Tuning a nanobody against a Microviridae nonstructural protein

The starting design was a nanobody of 115 residues, seated against a helix, a strand and nearby loops of a nonstructural protein from unclassified Microviridae. The target sequence may represent only one domain of that protein. All structures and binding effects described here were computed, and none was tested by experiment.

Target: MTQRAVLAVFDSAVQAYGQPIFVAHVGAGVRSFQDEVQRPAQDNSLHMHSEDYHLSHIADYDEETGAFTVPREGVRVLIRGKDVPKKEHQA

Starting nanobody: QVQLVESGGGLVQAGGSLRLSCAASGFTVSKYVMYWYRQAPGKEREWVAAIFPYDDNTEYADSVKGRFTISRDNAKNTVYLQMNSLKPEDTAVYYCYVKLDSDYWGQGTQVTVSA

In silico complex, binder last:
Amino acid sequence: MTQRAVLAVFDSAVQAYGQPIFVAHVGAGVRSFQDEVQRPAQDNSLHMHSEDYHLSHIADYDEETGAFTVPREGVRVLIRGKDVPKKEHQA
Amino acid sequence: QVQLVESGGGLVQAGGSLRLSCAASGFTVSKYVMYWYRQAPGKEREWVAAIFPYDDNTEYADSVKGRFTISRDNAKNTVYLQMNSLKPEDTAVYYCYVKLDSDYWGQGTQVTVSA
């Protein structure tokens, strides 16, 4: 049976989650969120206003049955936009 | 320069334990998401665990939940993977990974679990 994690970005400026994404692993979703926060573009809100966003794990989805379930620990924040490194690192 | 050096791999019987270490230099481990990945022969590299900055939130692949624990020691700038109740299917090269300005991977440490 194949389960997918369902993740969504919360936008605190509008107090709402965006469109959910389905990922094989939570780690893959976190990595993709980091990539998007780091992508420099004027039309990329995650980059331009990263302090307003966080990524949450909101559900699990069973591809065989079509069922959504609440994650065992409930909806929870995985990583905040402000915790994503800028394109610079220090020794 | 950024470096990640894994250690602690080896041969262990099924049911046994190992602790892997990832010594980091060139950045502060507590400020970033730190990951463990693994790659078994003939398979794609797969995510194992992550530890998040600040409050030590952790996440695990379903296949290792309850058996593996990721942690870090900020004073030593080192991330650990405690692996308990090891199974032959855990046999793989284990990699430490961090995403900074680029993707940085360690060279890997071999874990072999015999039946």

Residues are numbered sequentially along each chain, not by an antibody scheme. The binder's Y35, Y97, K99 and D103 met the target's helical residues R31, Q34 and D35. In CDR2, the binder's F52 and E59 lay against the target's V26, V30 and strand residues around L78, while CDR1's Y32 rested on target P85. Each trial altered the template, meaning the best design so far.

Trial 1 made E59->F in CDR2, where the glutamate had touched target V26 and L78 and formed a salt bridge with R76. The modelled interaction got stronger. The phenylalanine lay against target V26, H57 and L78, a largely nonpolar patch that plausibly suited a ring. Meanwhile, binder D55 took over the salt bridge, binder Y54 settled on L78, and binder Y35 reached target R31. This became the template.

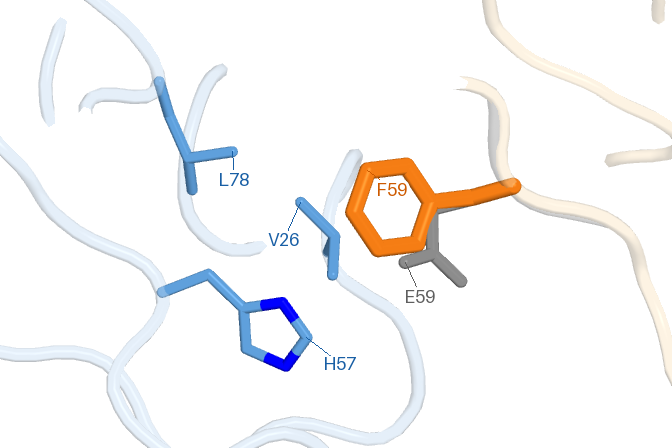
E59->F beside target V26, H57 and L78, with the old side chain gray, the new one orange and target residues blue. Throughout, dashed lines are the polar contacts of just the one model drawn; the discussion ignores those that don't recur across predictions.

Trial 2 tested K99->Y in CDR3. The lysine had run along target R31, Q34 and D35, with a backbone hydrogen bond to Q34 and a salt bridge to D35. The variant was predicted to bind far worse. It had no reliable placement on the target, perhaps because a bulky, neutral ring could not replace a flexible chain whose charge complemented D35.

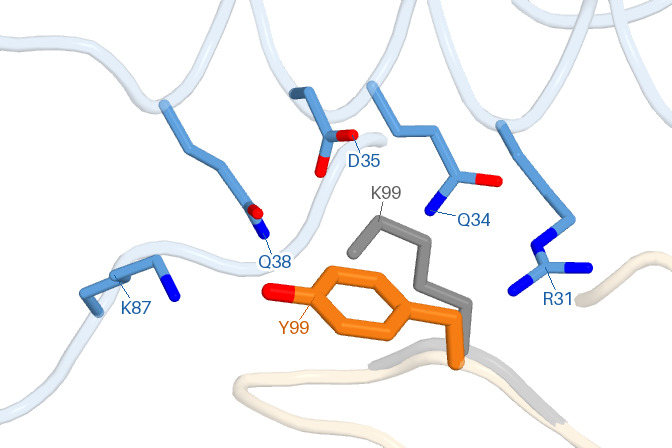
K99->Y with target R31, Q34, D35, Q38 and K87.

Trial 3 combined F52->Y + P53->A + L100->W. Binder F52 had contacted target V26, V30 and L78, and P53 had grazed L78. Binder L100 had rested on target P85, its backbone hydrogen-bonded to Q38. Together the mutations were predicted to weaken binding greatly. No dependable complex emerged, and this trial alone could not assign the blame.

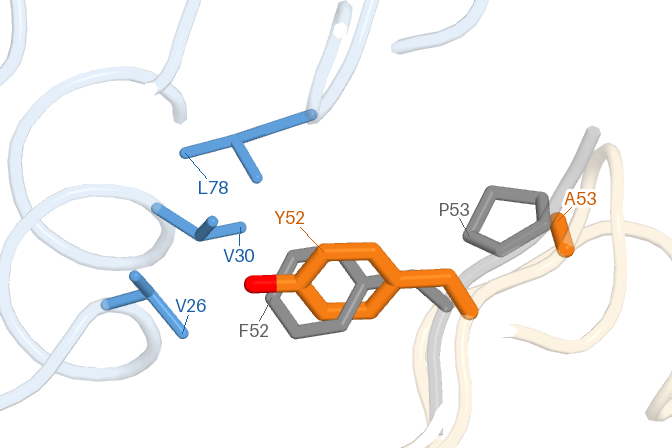
F52->Y + P53->A with target V26, V30 and L78.

In trial 4 the mutations were Y54->F + Y97->I + D101->Y. Binder Y54 had lain along target V77 through R80, hydrogen-bonding to the R80 backbone and to D83. Binder Y97 had both leaned on and hydrogen-bonded to target R31, while D101 only brushed target Q38 and P85 through K87. The modelled interaction became much weaker, and the binder's position uncertain. Removing two hydrogen-bonding hydroxyls was a plausible cause, though the mutations were not separated here.

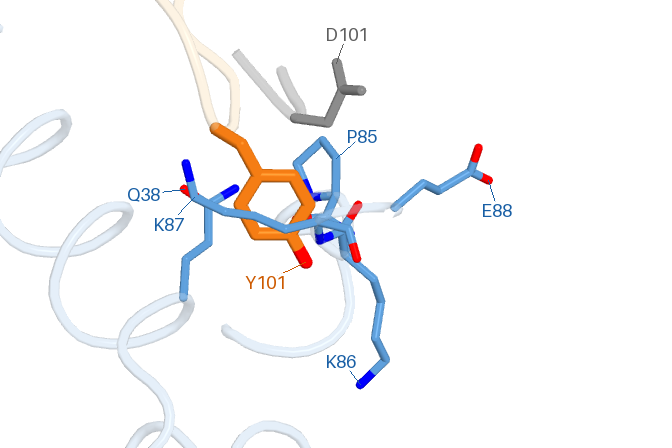
D101->Y with target Q38, P85, K86, K87 and E88.

Trial 5 lengthened the CDR2 acid paired with target R76, through D55->E. This design was predicted to bind worse. The glutamate made no lasting target contact, and binder Y35 lost its contact with target R31. Since the charge was unchanged, the salt bridge apparently depended on aspartate's shorter reach.

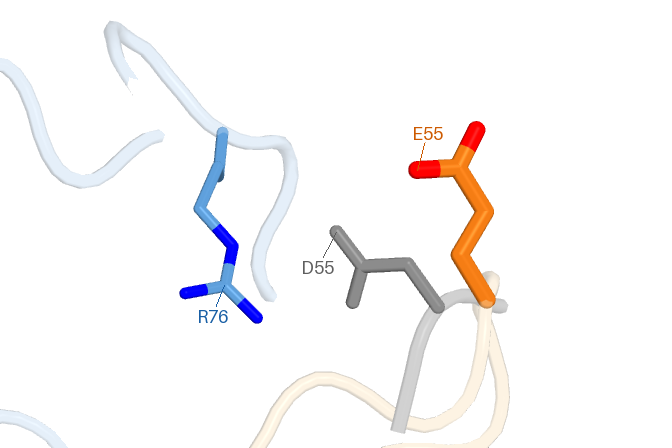
D55->E beside target R76.

Trial 6 made L100->V, shortening the CDR3 residue that met target Q38 through its backbone and P85 through packing. Predicted binding weakened sharply, with no trustworthy binding geometry. Valine may have fallen short of P85, or its branching next to the backbone may have distorted the loop.

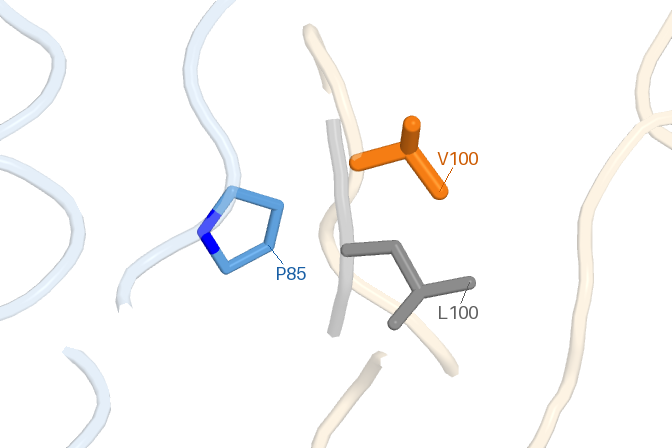
L100->V beside target P85.

Trial 7 returned to the binder's partner for target R76 with D55->P. The modelled interaction was far weaker, and the nanobody found no well-defined seat. Proline removed the negative charge and restricted the backbone, either of which could have unsettled CDR2.

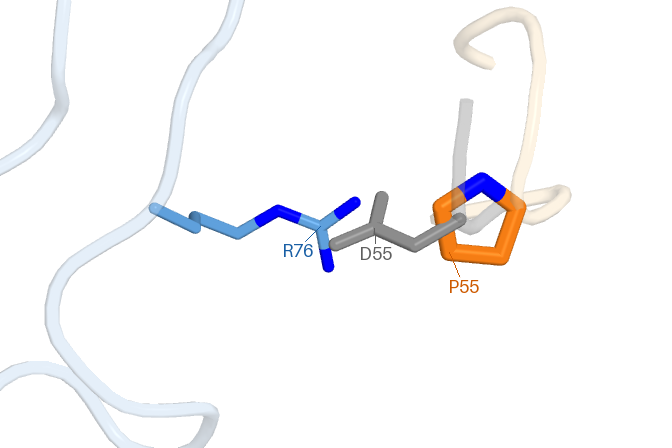
D55->P beside target R76.

Trial 8 tried L100->F at the position touching target Q38 and P85. It was predicted to weaken binding. Phenylalanine kept both the backbone hydrogen bond and the packing, so the contacts did not explain the loss. With valine also disfavored, leucine's particular shape seemed to matter.

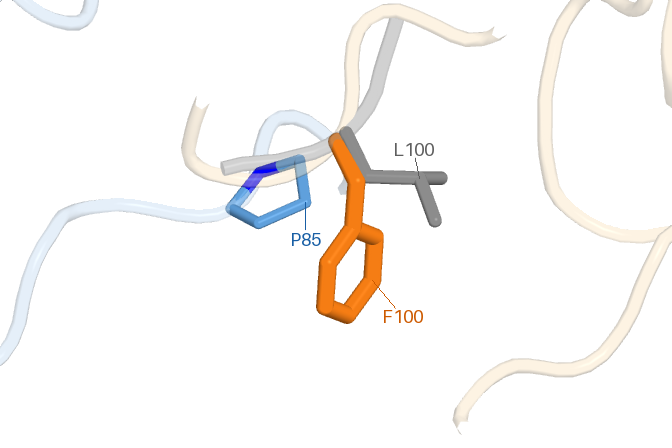
L100->F beside target P85.

Trial 9 introduced Y35->R in CDR1, where the tyrosine had lain against target G27 and R31. The variant was predicted to bind much worse and could not be placed with confidence. Glycine leaves room for a flat ring to approach a helix. Arginine probably filled that space poorly while bringing a positive charge near R31.

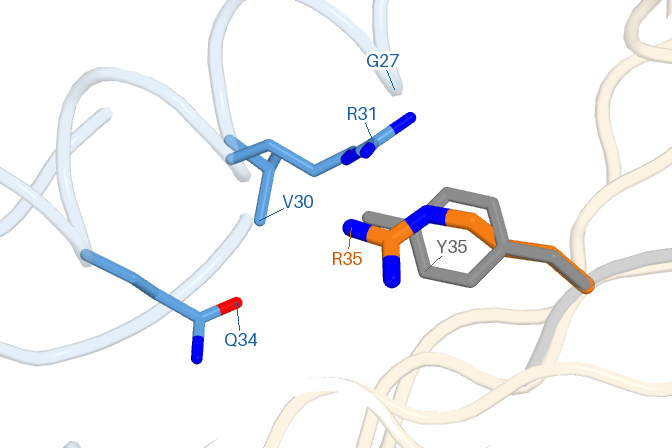
Y35->R with target G27, V30, R31 and Q34.

Trial 10 made F52->R, replacing the binder ring that sat among target V26, V30 and L78. The modelled interaction weakened greatly, leaving no credible arrangement of the pair. Burying a charge among these hydrophobic side chains was likely costly.

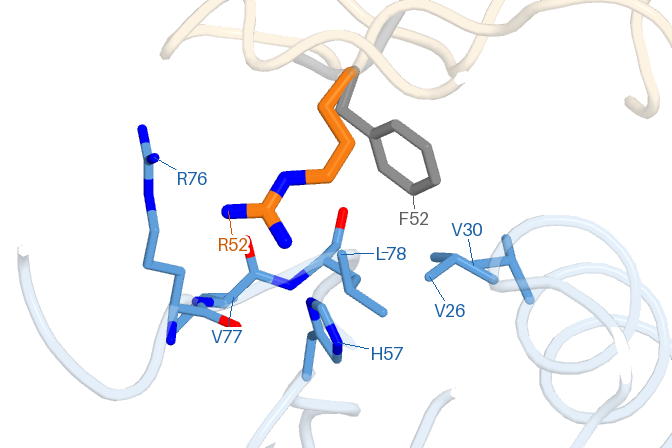
F52->R with target V26, V30, H57, R76, V77 and L78.

Trial 11 tested F52->Y alone, against the same target V26, V30 and L78. This too was predicted to bind far worse, with no settled orientation. The added hydroxyl may have lacked either room or a hydrogen-bond partner. This mutation could by itself have accounted for trial 3.

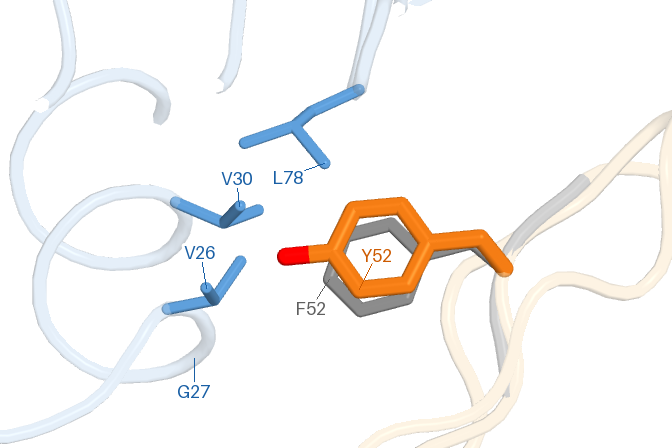
F52->Y with target V26, G27, V30 and L78.

Trial 12 added a hydroxyl elsewhere with F59->Y, on the binder ring contacting target V26, H57 and L78. The modelled interaction stayed about the same. Tyrosine gained a hydrogen bond to H57 and lost the L78 contact, possibly an even exchange. The template kept F59.

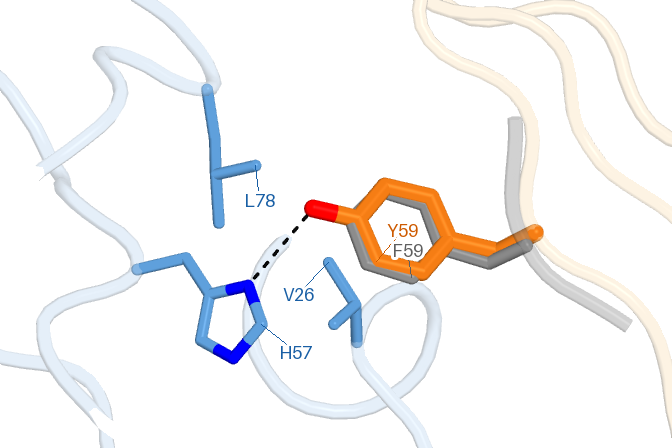
F59->Y with target V26, H57 and L78.

Trial 13 tested D101->Y by itself, replacing the CDR3 aspartate that skimmed target Q38, P85, K86 and K87. The design was predicted to bind far better. Tyrosine lay against all of these and E88 as well. Binder S102 and Y104 gained hydrogen bonds to target E88, and binder L100 shifted from target P85 to H89. The broad ring probably gave the target's C-terminal loop a surface to settle on, using proline and the nonpolar stems of the lysines. This became the template, and it suggested that trial 4 had suffered from its other mutations.

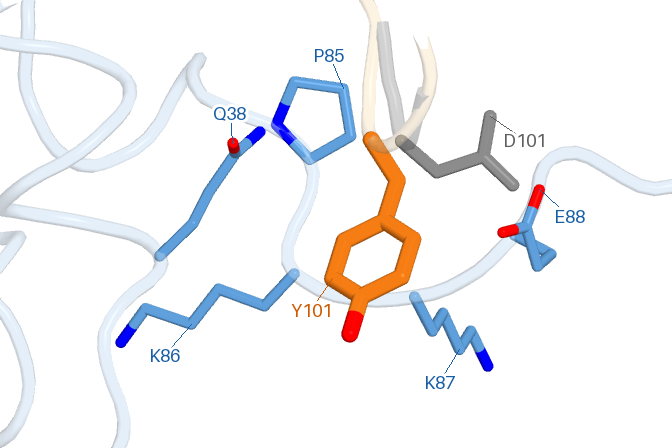
D101->Y with target Q38, P85, K86, K87 and E88.

Trial 14 combined F27->L + Y35->L + F59->R. Binder F27 had grazed target H89, Y35 had rested on target G27, and F59 had contacted target V26, H57 and L78. The set was predicted to weaken binding greatly. Arginine kept the ring's contacts and added a hydrogen bond to target H57 and a salt bridge to E73, but both leucines made only glancing contact. Binder V33 and W47 gained packing, whereas binder F52 left target V26, Y37 lost its hydrogen bond to target R31, and Y97 stopped packing on R31. A looser grip on the helix may have outweighed the gains, though no single mutation could be blamed.

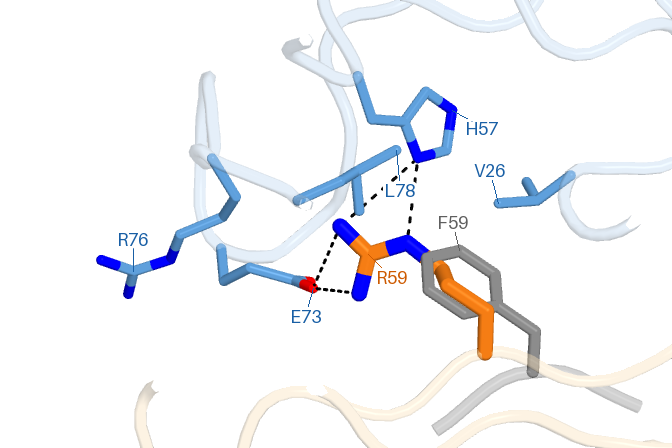
F59->R with target V26, H57, E73, R76 and L78.

Trial 15 made D55->A, removing the binder carboxylate that paired with target R76. The modelled interaction got much weaker, and no reliable complex formed. Taken with the glutamate and proline results, this suggested that both the charge and its exact placement mattered.

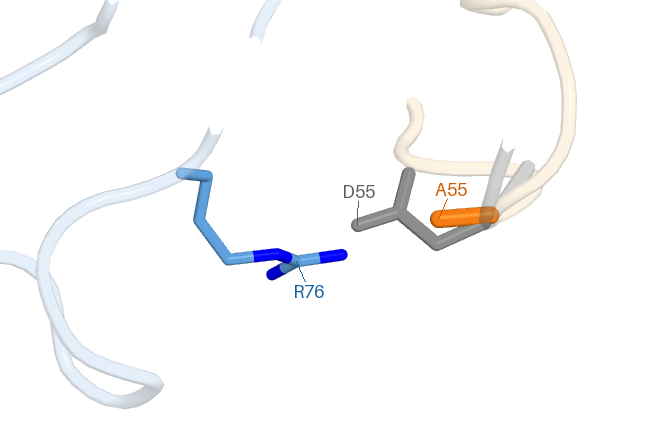
D55->A beside target R76.

Trial 16 joined V33->T + N57->M + F59->E. Binder V33 had brushed target V30, N57 had touched target R76, and F59 had lain on target V26, H57 and L78. The combination was predicted to strengthen binding. Threonine still only brushed V30, while methionine stretched across target E73 and R76. The restored glutamate took a different role from its original one, contacting target H25 and V26 and hydrogen-bonding to the backbone of V26 and G27. Backbone amides at the start of a helix are natural partners for a carboxylate. Binder Y35 also gained a hydrogen bond to the target G27 backbone, and binder F52 traded L78 for G27. Credit belonged to the set, which became the template.

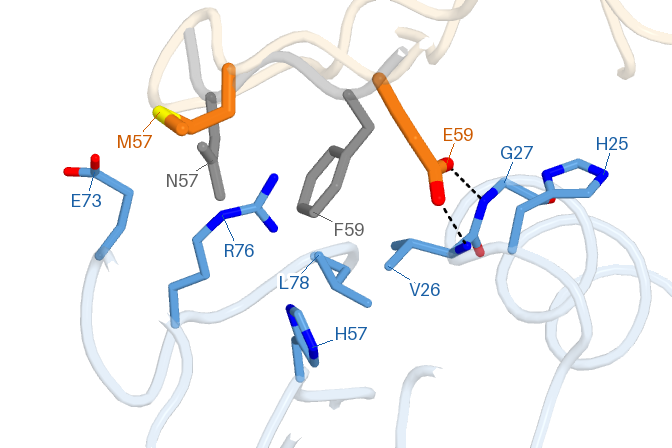
F59->E + N57->M with target H25, V26, G27, H57, E73, R76 and L78.

Trial 17 made Y35->E + F52->L + D55->W. Binder Y35 had contacted target G27 and R31, F52 had covered target V26, G27 and V30, and D55 had paired with target R76. The variant was predicted to bind far worse, and its placement was unresolved. Losing two rings and a salt bridge at once likely removed too much support.

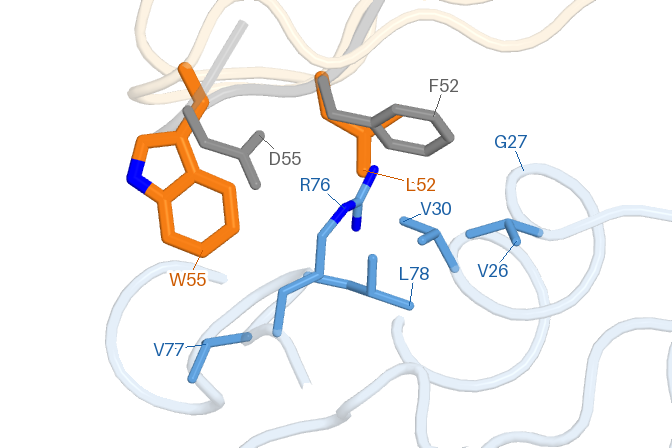
D55->W + F52->L with target V26, G27, V30, R76, V77 and L78.

Trial 18 tested P53->M + Y54->F + K99->T. Binder P53 had grazed target L78, Y54 had lined the target strand and hydrogen-bonded to R80 and D83, and K99 had bridged to target D35. The modelled interaction was much weaker, without a dependable structure. The missing hydroxyl, the missing charge or a loosened CDR2 could each have contributed.

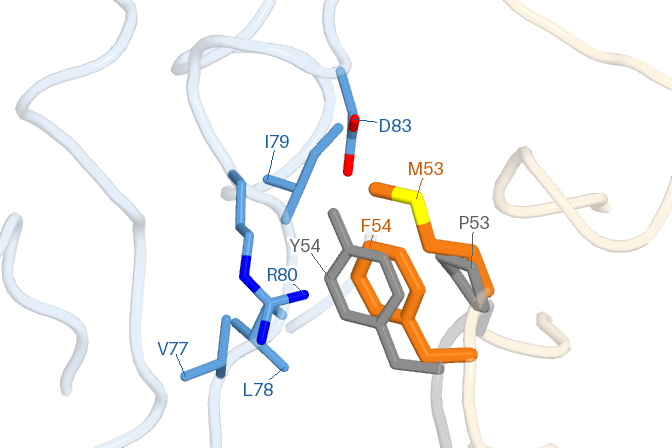
Y54->F + P53->M with target V77, L78, I79, R80 and D83.

Trial 19 made K99->I, replacing the lysine that lay along target R31 and Q34 and paired with D35. It was predicted to weaken binding severely, and the binder's position was again uncertain. Like tyrosine, isoleucine offered nonpolar surface but no charge, which pointed to the D35 salt bridge as important.

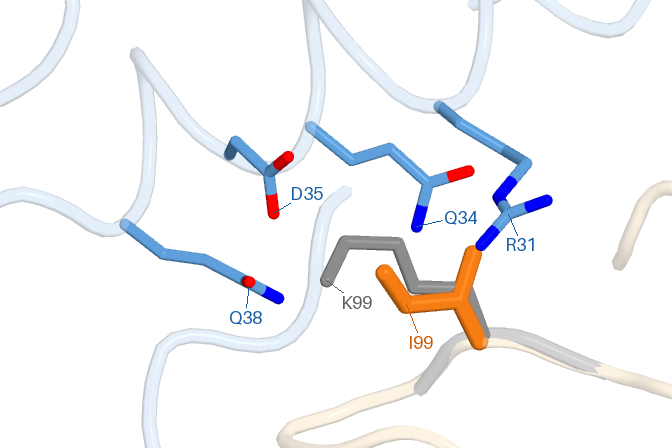
K99->I with target R31, Q34, D35 and Q38.

The best design overall came from trial 16. It differed from the start by V33->T + N57->M + D101->Y, with position 59 back at glutamate. It was predicted to bind far better than the starting nanobody, and its interface was modelled with confidence.

Final nanobody: QVQLVESGGGLVQAGGSLRLSCAASGFTVSKYTMYWYRQAPGKEREWVAAIFPYDDMTEYADSVKGRFTISRDNAKNTVYLQMNSLKPEDTAVYYCYVKLYSDYWGQGTQVTVSA

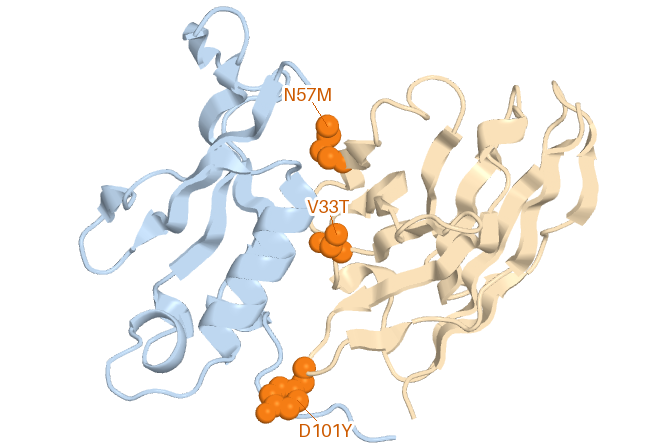
The final complex, with the target pale blue, the binder pale orange and side chains that differ from the start as orange spheres.

The predictions favor a binder that holds the target's helix, strand and C-terminal loop together. On the helix, they favor phenylalanine at binder position 52 against target V26 and V30, tyrosine at 35 over target G27 and R31, and lysine at 99 for target D35. Binder Y37 and Y97 supplied hydrogen bonds to R31, though neither was tested alone. On the strand, they favor aspartate at 55 for target R76 and keeping Y54, whose hydroxyl was only removed alongside other changes. At the loop, they favor leucine at 100 and tyrosine at 101, the clearest single gain.

Binder position 59 was more adaptable, accepting either aromatic ring tried, or glutamate in the company of T33 and M57. The changes to avoid, by these predictions, are a hydroxyl or charge at 52, arginine at 35, a neutral residue at 99, a longer or uncharged residue at 55, and valine or phenylalanine at 100.